# Reading substitutions in a minibinder for a cyclic nucleotide-binding domain

The starting design is an 84-residue minibinder with four helices, set against a cyclic nucleotide-binding domain-containing protein from Spirochaetales.

Target sequence: MEHSQEIIDKLVHLEIFSDFNSSNEEHRRLLKEVCQLLEPQSYNSGDVIIKEGDTGDTLYILYEGTVQIRRNTPSNDQFAVVNLTTEQNVFFGEVALIDRDTRSASVIAIENCKVLKLDGSRFKELCDKEPVLGYHVMYRISRRIASALRRSNKEMMTLYEALLDEI

Starting binder: GVEKNIEYLERVIARAAVAAGREGGSPSVDDAVGSPLVIKALLVIYAILSYMKKHPKLSEETAKLFNKTLRKTAKLLEKFIAEN

Backbone model:
């Protein structure tokens, strides 16, 4: 069980599972159910984990290594946006747990990486059987979406103010 | 020059992407790259690099414009980072 406990400890540090406590027996039971759905996958430096524009139904959790987030330019080159490491508790594609996700960026391994993959339809089936799990995860995803919407609106106003200052 | 201001803006973009993606301390890729300010900054860099590829010699006037645009864009992102 060494591997399972380490994964559970990783999960509780992700914001979408942050309502769960690894020392609570019922929470541990629920997180073990999630662990059974996780599929580990390894990547070598340079491997593409997610390609911008693809449609996916899988959430990825960075377990080991460092990834680089890239966006396509109009000329089909790529622009490096940021590097993220496992110490930052990185996950990507959480929209796939709600709906099909059109990937807004590419995720590239820039050293040897391990990820944990969570299939959205398998997770939905688990949430149907375990509504406490489903409620807490969807609540956190909903809060992230709401926060992103409010932030986008604020940033649009900042851009508008900058435009007016040029006039 | 222009290349140094591009490098600076690239660093500010990375910081802003982390700030935009944070909710409860763990970054999400979707939140990091979906920020309108991050997108604007990337497009500014792309436009300037595309121009420089076609025009390897920049006039002093053009270089001044590019540097002003890069610095202004970095200030917008820095304001966003400071507010979050």
């Amino acid at each position: 069980m060494e591997h399972s406990q380490e994964i559970i400890d990783k999960l509780v540090h992700l914001e979408i599972f942050s309502d769960f406590n690894s020392s609570n027996e019922e929470h541990r039971r629920l997180l073990k159910e999630v662990c059974q759905l996780l599929e580990p996958q390894s990547y070598n430096s340079g491997d593409v984990i997610i390609k911008e524009g693809d449609t996916g139904d899988t959430l990825y959790i960075l377990y080991e290594g460092t990834v680089q987030i890239r966006r396509n330019t109009p000329s089909n080159d790529q622009f490096a946006v940021v590097n993220l490491t496992t110490e930052q508790n990185v996950f990507f594609g959480e929209v796939a747990l709600i709906d099909r996700d059109t990937r807004s960026a590419s995720v590239i391994a820039i050293e040897n990486c391990k990820v944990l993959k969570l299939d959205g339809s398998r997770f939905k089936e688990l949430c149907d059987k375990e509504p406490v799990l489903g409620y807490h995860v969807m609540y956190r995803i909903s809060r992230r979406i709401a926060s992103a919407l409010r932030r986008s609106n604020k940033e649009m106003m900042t851009l508008y103010e900058a435009l007016l200052d040029e006039i | 020059g222009v290349e140094k201001n591009i490098e600076y803006l690239e660093r500010v973009i990375a910081r802003a992407a982390v700030a935009a993606g944070r909710e409860g301390g763990s970054p999400s890729v979707d939140d990091a790259v979906g920020s309108p300010l991050v997108i604007k900054a990337l497009l500014v860099i792309y436009a300037i690099l595309s121009y420089m590829k076609k025009h390897p010699k920049l006039s002093e006037e053009t270089a001044k414009l590019f540097n002003k645009t890069l610095r202004k864009t970095a200030k917008l992102l820095e304001k966003f980072i400071a507010e979050n």

The binder's helix 2 and the loop before it lie against the target's strands and loops. Helices 3 and 4 meet a helical stretch from target R151 to E166, and helix 3 also reaches target F79. All structures are computed, and each outcome reflects a model's rating of the predicted interface rather than a measurement. Each step alters the parent, meaning the best design so far, and substitutions always name binder residues.

## A14→E + F80→H

Problem: A14 in helix 1 rests on target V82, and F80 in helix 4 lies against target R151 and E155. What happens when both become polar?

Solution: Predicted binding is weaker, so the parent stays. The model cannot place the variant reliably. Lost nonpolar packing is a plausible cause, at either site.

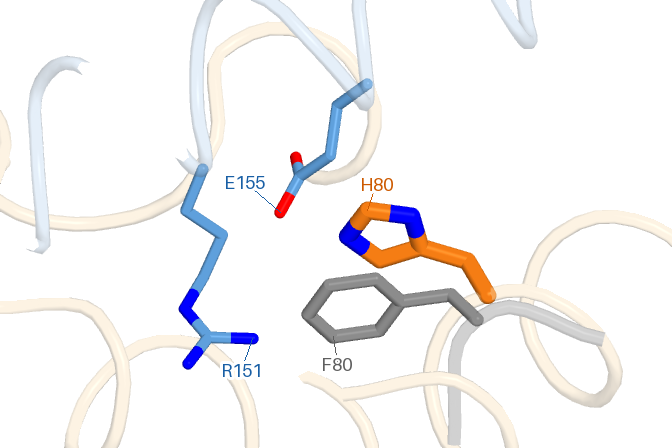
F80→H laid onto the parent's pose near target R151 and E155, with the old side chain gray, the new one orange and target residues blue. Dashes in these pictures mark polar contacts in a single prediction; the discussion ignores those that don't recur across predictions.

## S26→I + L37→Y + F80→W

Problem: Loop residue S26 hydrogen-bonds to target E15 and R144, L37 in helix 3 touches target E155 and L159, and F80 meets target R151 and E155. How do larger side chains fare?

Solution: The variant is inferior by the score and is dropped. Its placement is uncertain, though crowding or loss of the serine hydroxyl could be responsible.

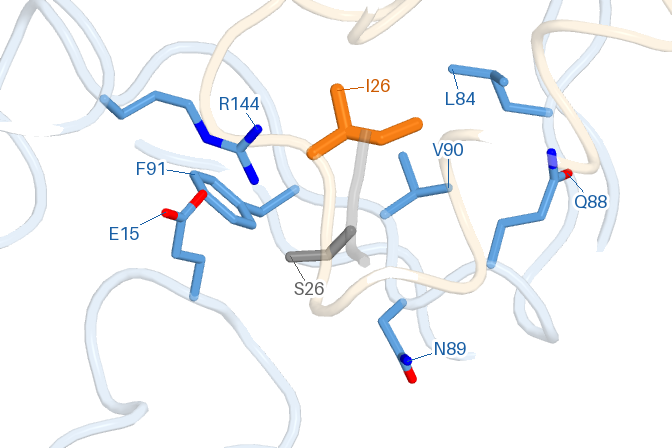
S26→I among target E15, N89, F91 and R144.

## F80→D

Problem: What if aspartate alone replaces the ring lying against target R151 and E155?

Solution: Predicted affinity decreases, and F80 stays. No dependable pose emerges, but aspartate offers little packing surface and may be repelled by target E155.

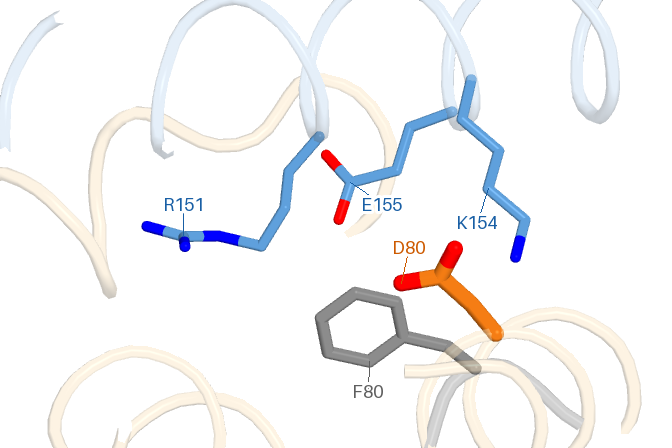
F80→D beside target R151, K154 and E155.

## V33→S + L42→I + N84→Q

Problem: V33 in helix 2 sits against target R71, S104 and A105, L42 in helix 3 contacts target F79 and V81, and terminal N84 grazes target R151. What does changing all three do?

Solution: By the model, this variant is less likely to bind, and it is set aside. Without a trustworthy structure, contacts cannot explain why.

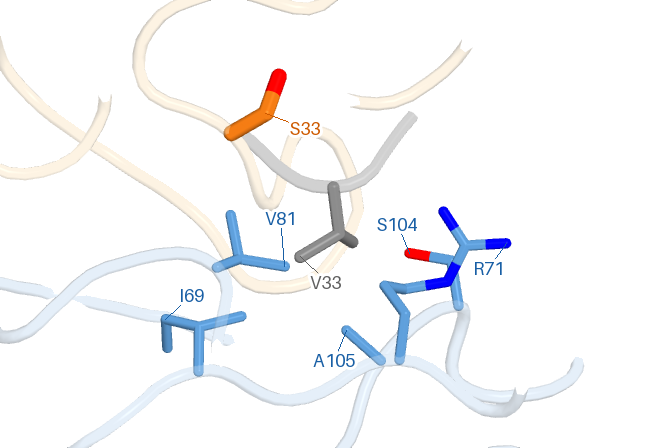
V33→S near target R71, S104 and A105.

## L42→I

Problem: L42 touches target F79 and V81. What does its isomer do on its own?

Solution: Predicted binding is stronger, and I42 is carried forward. It keeps target F79 and loses V81, while binder I13 also reaches F79 and binder E23 loses its salt bridge to target R143. The different branching may improve packing around the aromatic ring. The previous loss therefore probably involves the other substitutions.

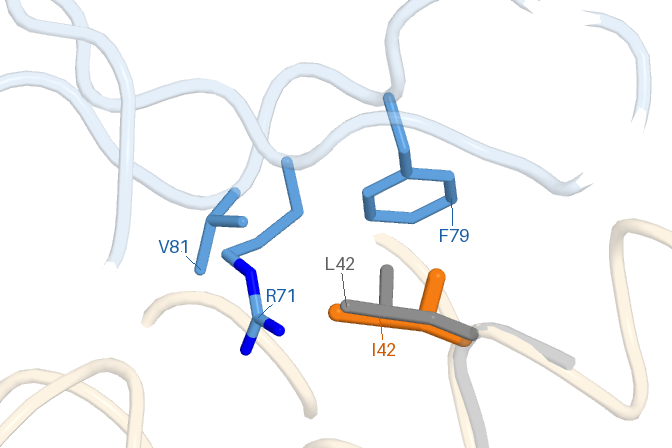
L42→I with target R71, F79 and V81.

## P27→V

Problem: Loop residue P27 leans on target Q88. What follows when valine takes its place?

Solution: Predicted affinity increases greatly, and V27 joins the parent. It contacts target L84 and forms backbone-to-backbone hydrogen bonds with target Q88, N89 and F91, while the backbone of binder G25 also bonds to N89. Proline restricts the backbone and has no amide hydrogen to donate, so valine probably frees the loop to pair with the target like a strand.

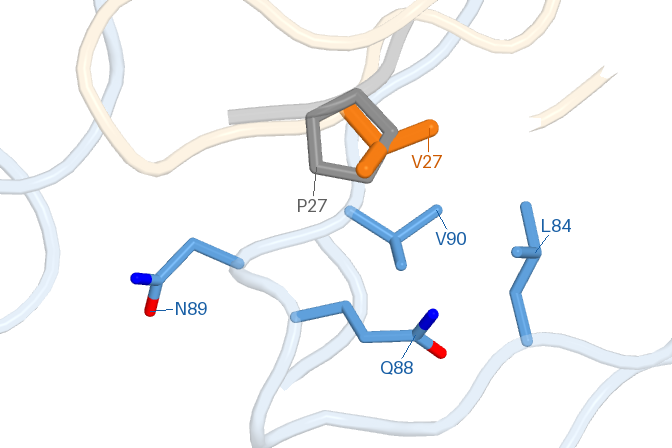
P27→V alongside target L84, Q88, N89 and V90.

## D31→A

Problem: D31 in helix 2 forms a salt bridge with target R144 but sits near the similarly charged target E94. What does removing its charge do?

Solution: Predicted binding is about the same, and D31 stays. Alanine only brushes target R144, which now pairs with binder E23. That new pairing and reduced repulsion may offset the lost bridge.

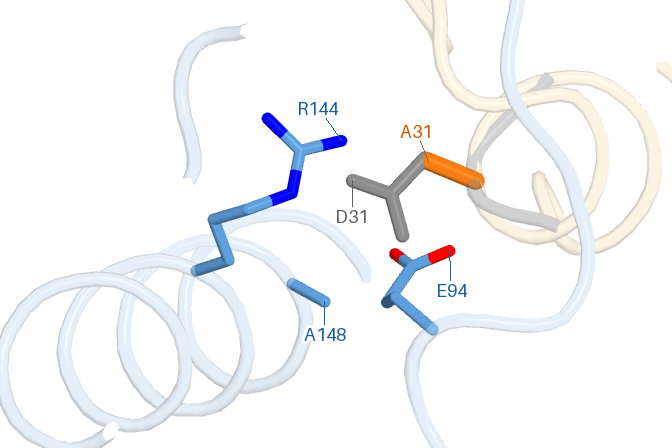
D31→A near target E94, R144 and A148.

## D30→E + D31→G + V33→S

Problem: In helix 2, D30 hydrogen-bonds to target G93 and S104, D31 pairs with target R144, and V33 contacts target R71, S104 and A105. How does this combination compare?

Solution: It is inferior by the score and is not kept. E30 retains the bond to target G93 and touches F92, but lacks the S104 bond. G31 makes no lasting contact, and S33 holds only target R71. Thinner packing and a helix loosened by glycine may both contribute.

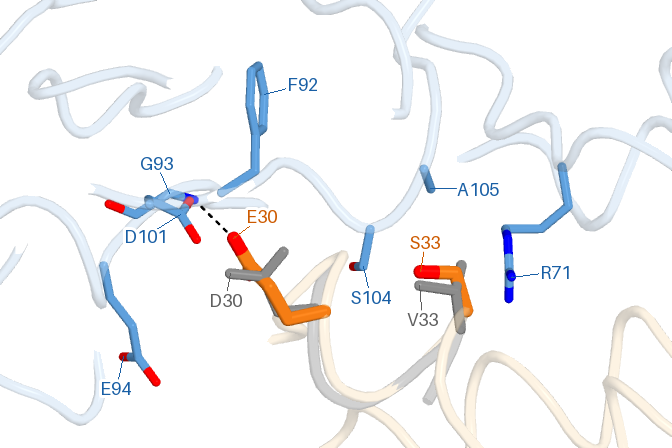
D30→E + V33→S among target R71, F92, G93, D101 and S104.

## S26→M

Problem: S26 now nestles against target L14, N89 and F91 and hydrogen-bonds to the backbone of target E15. How does methionine do here?

Solution: Predicted binding is far weaker, so serine remains. M26 merely skims target Q88 and N89, and binder V27 and F80 lose target L84 and R151, respectively. The site seems to need a small hydrogen-bonding side chain, consistent with the earlier variant containing I26.

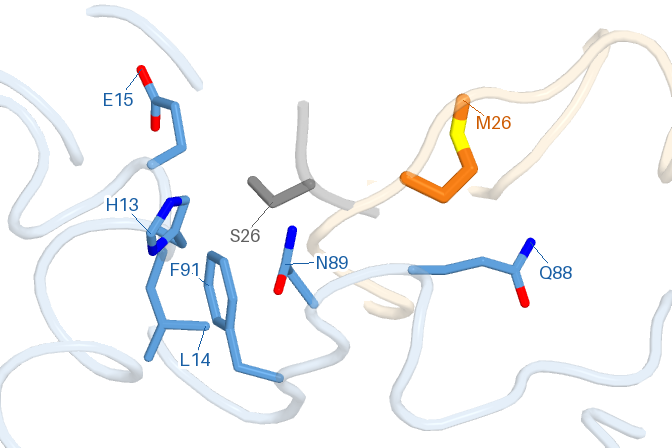
S26→M beside target L14, E15, Q88, N89 and F91.

## A17→L + G21→D + S35→Y

Problem: In helix 1, A17 lightly touches target V81 and V82, and G21 grazes target R144. Loop residue S35 hydrogen-bonds to target E155. What comes of enlarging all three?

Solution: The variant is much less likely to bind, by the model, and is discarded. No reliable arrangement is found. These positions may lack room, but none can be singled out.

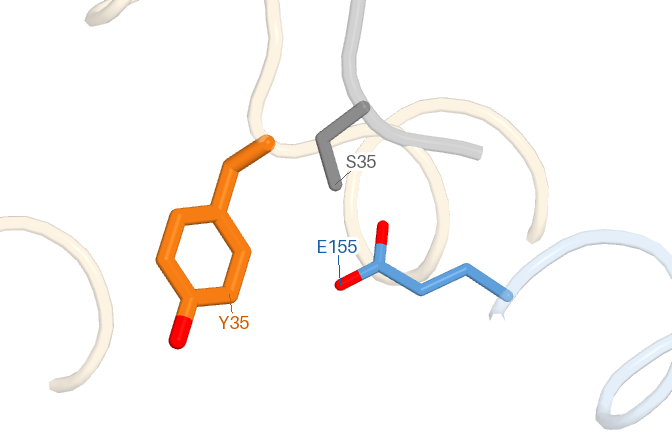
S35→Y next to target E155.

## A14→W + P36→N + F80→N

Problem: A14 contacts target V82, P36 opens helix 3 against target S152, E155 and M156, and F80 covers target R151 and E155. Which way does the prediction move?

Solution: Predicted affinity decreases, leaving the parent unchanged. W14 spreads over target V81 to N83, and N36 hydrogen-bonds to target S152 and E155. However, N80 scarcely reaches the target, and binder D30 and L37 lose hydrogen bonds. The added contacts apparently fail to cover those losses.

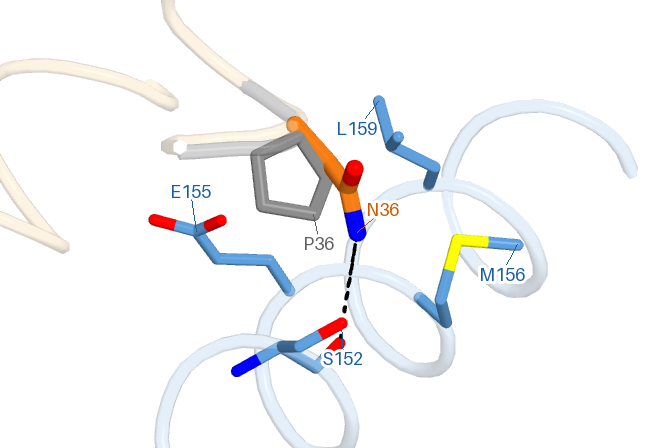
P36→N with target S152, E155, M156 and L159.

## A17→P + S28→Q + L37→N

Problem: A17 brushes target V81 and V82, loop residue S28 touches target F91 and bonds to E94, and L37 lies on target E155 and L159. What is the joint effect of replacing them?

Solution: The result is far inferior by the score and is dropped. Its binding geometry is uncertain. Proline may disrupt helix 1, glutamine may crowd the loop, and asparagine may weaken nonpolar packing.

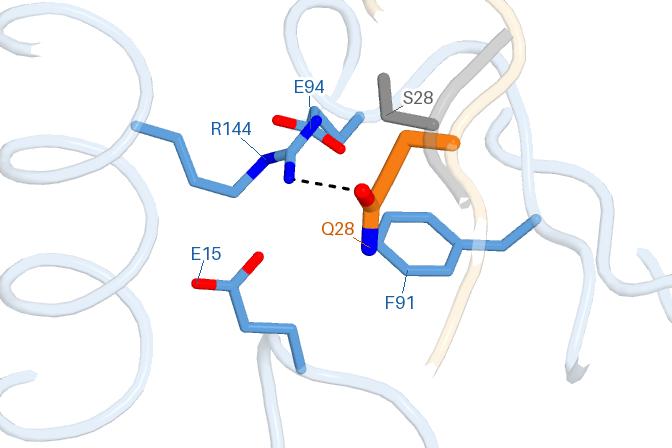
S28→Q near target E15, F91, E94 and R144.

## G34→N + K40→F

Problem: G34 in helix 2 has no consistent target contact, while K40 in helix 3 rests on target L159. What do an amide and an aromatic ring change?

Solution: Predicted binding is stronger, and both are carried forward. N34 hydrogen-bonds to target S104 as binder D30 gives up that bond, and F40 lies on target L159. A nonpolar ring plausibly suits leucine better than lysine does, though either substitution could supply the gain.

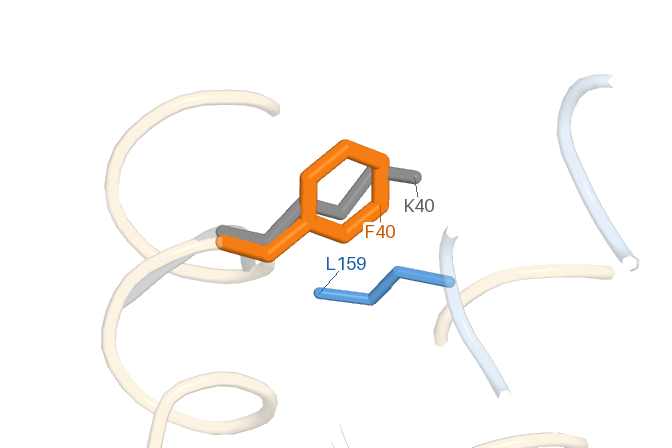
K40→F beside target L159.

## V33→A

Problem: V33 fits against target R71, S104 and A105, and its backbone bonds to R71. What does trimming it do?

Solution: Predicted affinity is essentially unchanged, and the parent keeps valine. A33 loses the packing but retains the backbone bond, suggesting that valine's extra bulk contributes little.

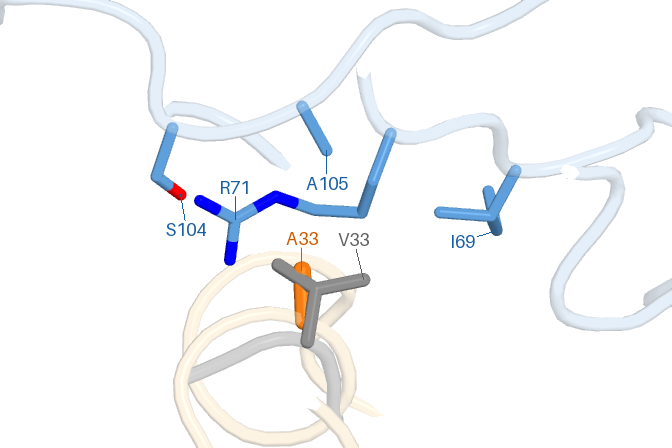
V33→A among target I69, R71, S104 and A105.

## Y46→D + K72→N + F80→L

Problem: Y46 in helix 3 lies across target T73, P74 and S75. In helix 4, K72 forms a salt bridge with target E166, and F80 meets target R151 and E155. How do smaller residues compare?

Solution: This variant is superior by the score and becomes the parent. D46 hydrogen-bonds to target T73 and S75 despite the nearby negative charge of target D77. N72 hydrogen-bonds to target E166, and L80 stays against target E155. The new bonds may drive the gain while leucine preserves enough packing, but the contributions cannot be separated.

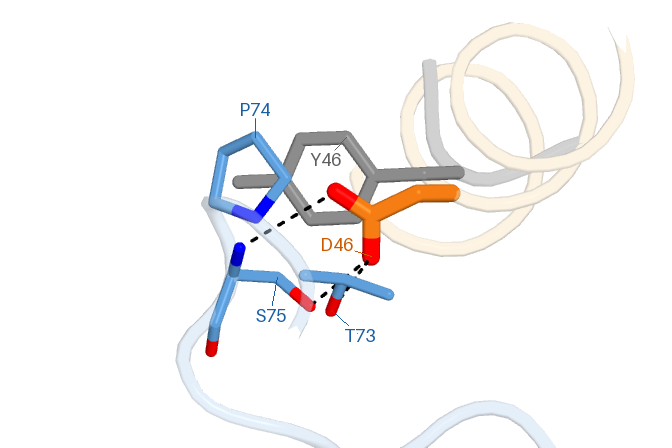
Y46→D with target T73, P74 and S75.

## F40→I

Problem: F40 contacts target L159. What happens with a branched aliphatic side chain instead?

Solution: The variant is about as likely to bind, by the model, so F40 stays. I40 also meets target L159, which seems to accept either hydrophobic shape.

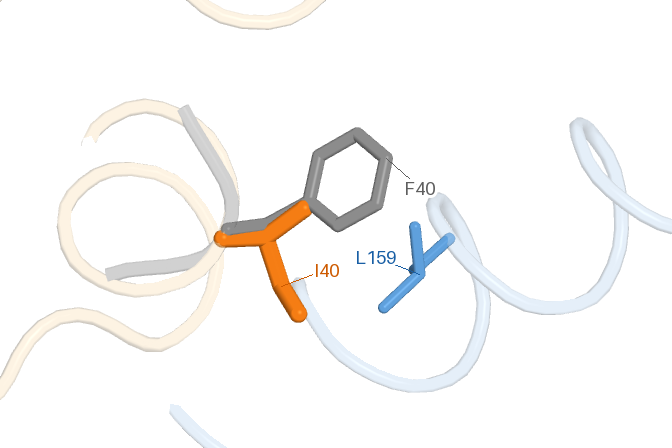
F40→I next to target L159.

## V33→E

Problem: V33 still sits against target R71, S104 and A105. What does a negative charge do here?

Solution: Predicted binding is weaker, and valine is retained. E33 keeps the backbone bond to target R71 and touches target A105, but forms no salt bridge. Since alanine is tolerated, the cost probably comes from confining an unpaired charge more than from lost packing.

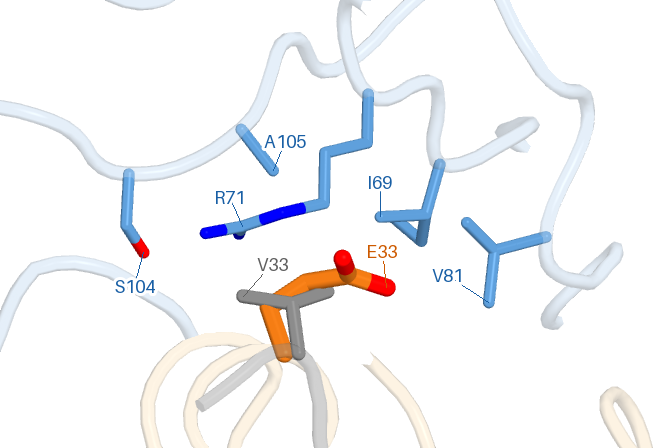
V33→E near target R71, S104 and A105.

## The resulting design

The best design carries P27→V + G34→N + K40→F + L42→I + Y46→D + K72→N + F80→L. It is far superior to the start by the score, and its interface is predicted with confidence.

Final binder: GVEKNIEYLERVIARAAVAAGREGGSVSVDDAVNSPLVIFAILVIDAILSYMKKHPKLSEETAKLFNKTLRNTAKLLEKLIAEN

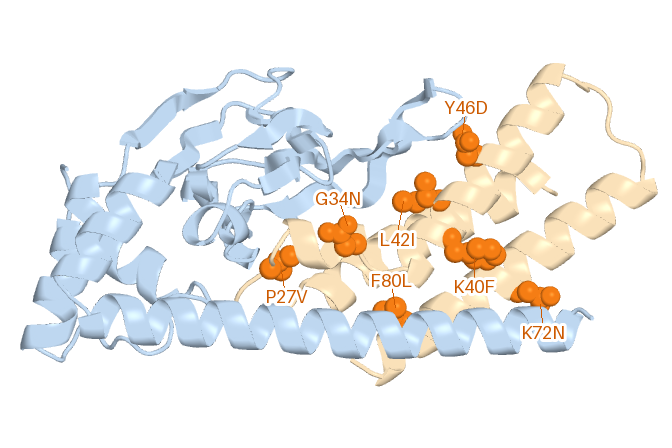
The final complex, with the target pale blue, the binder pale orange and side chains that differ from the start as orange spheres.

## What this target wants

The predictions most clearly favor a binder loop that pairs its backbone with target Q88, N89 and F91, using valine rather than proline at position 27 and a small serine at 26. They also favor isoleucine at binder position 42, against target F79.

With support only from combined substitutions, they favor hydrophobic side chains at binder positions 40 and 80, and short hydrogen-bonding ones at 34, 46 and 72, facing target S104, T73/S75 and E166, respectively. Binder positions 31 and 33 each tolerate alanine.

The model disfavors methionine at binder position 26, glutamate at 33 and aspartate at 80. Binder S28, S35, P36 and L37 are prudent to keep, since every variant altering them has weaker predicted binding, although none is changed alone.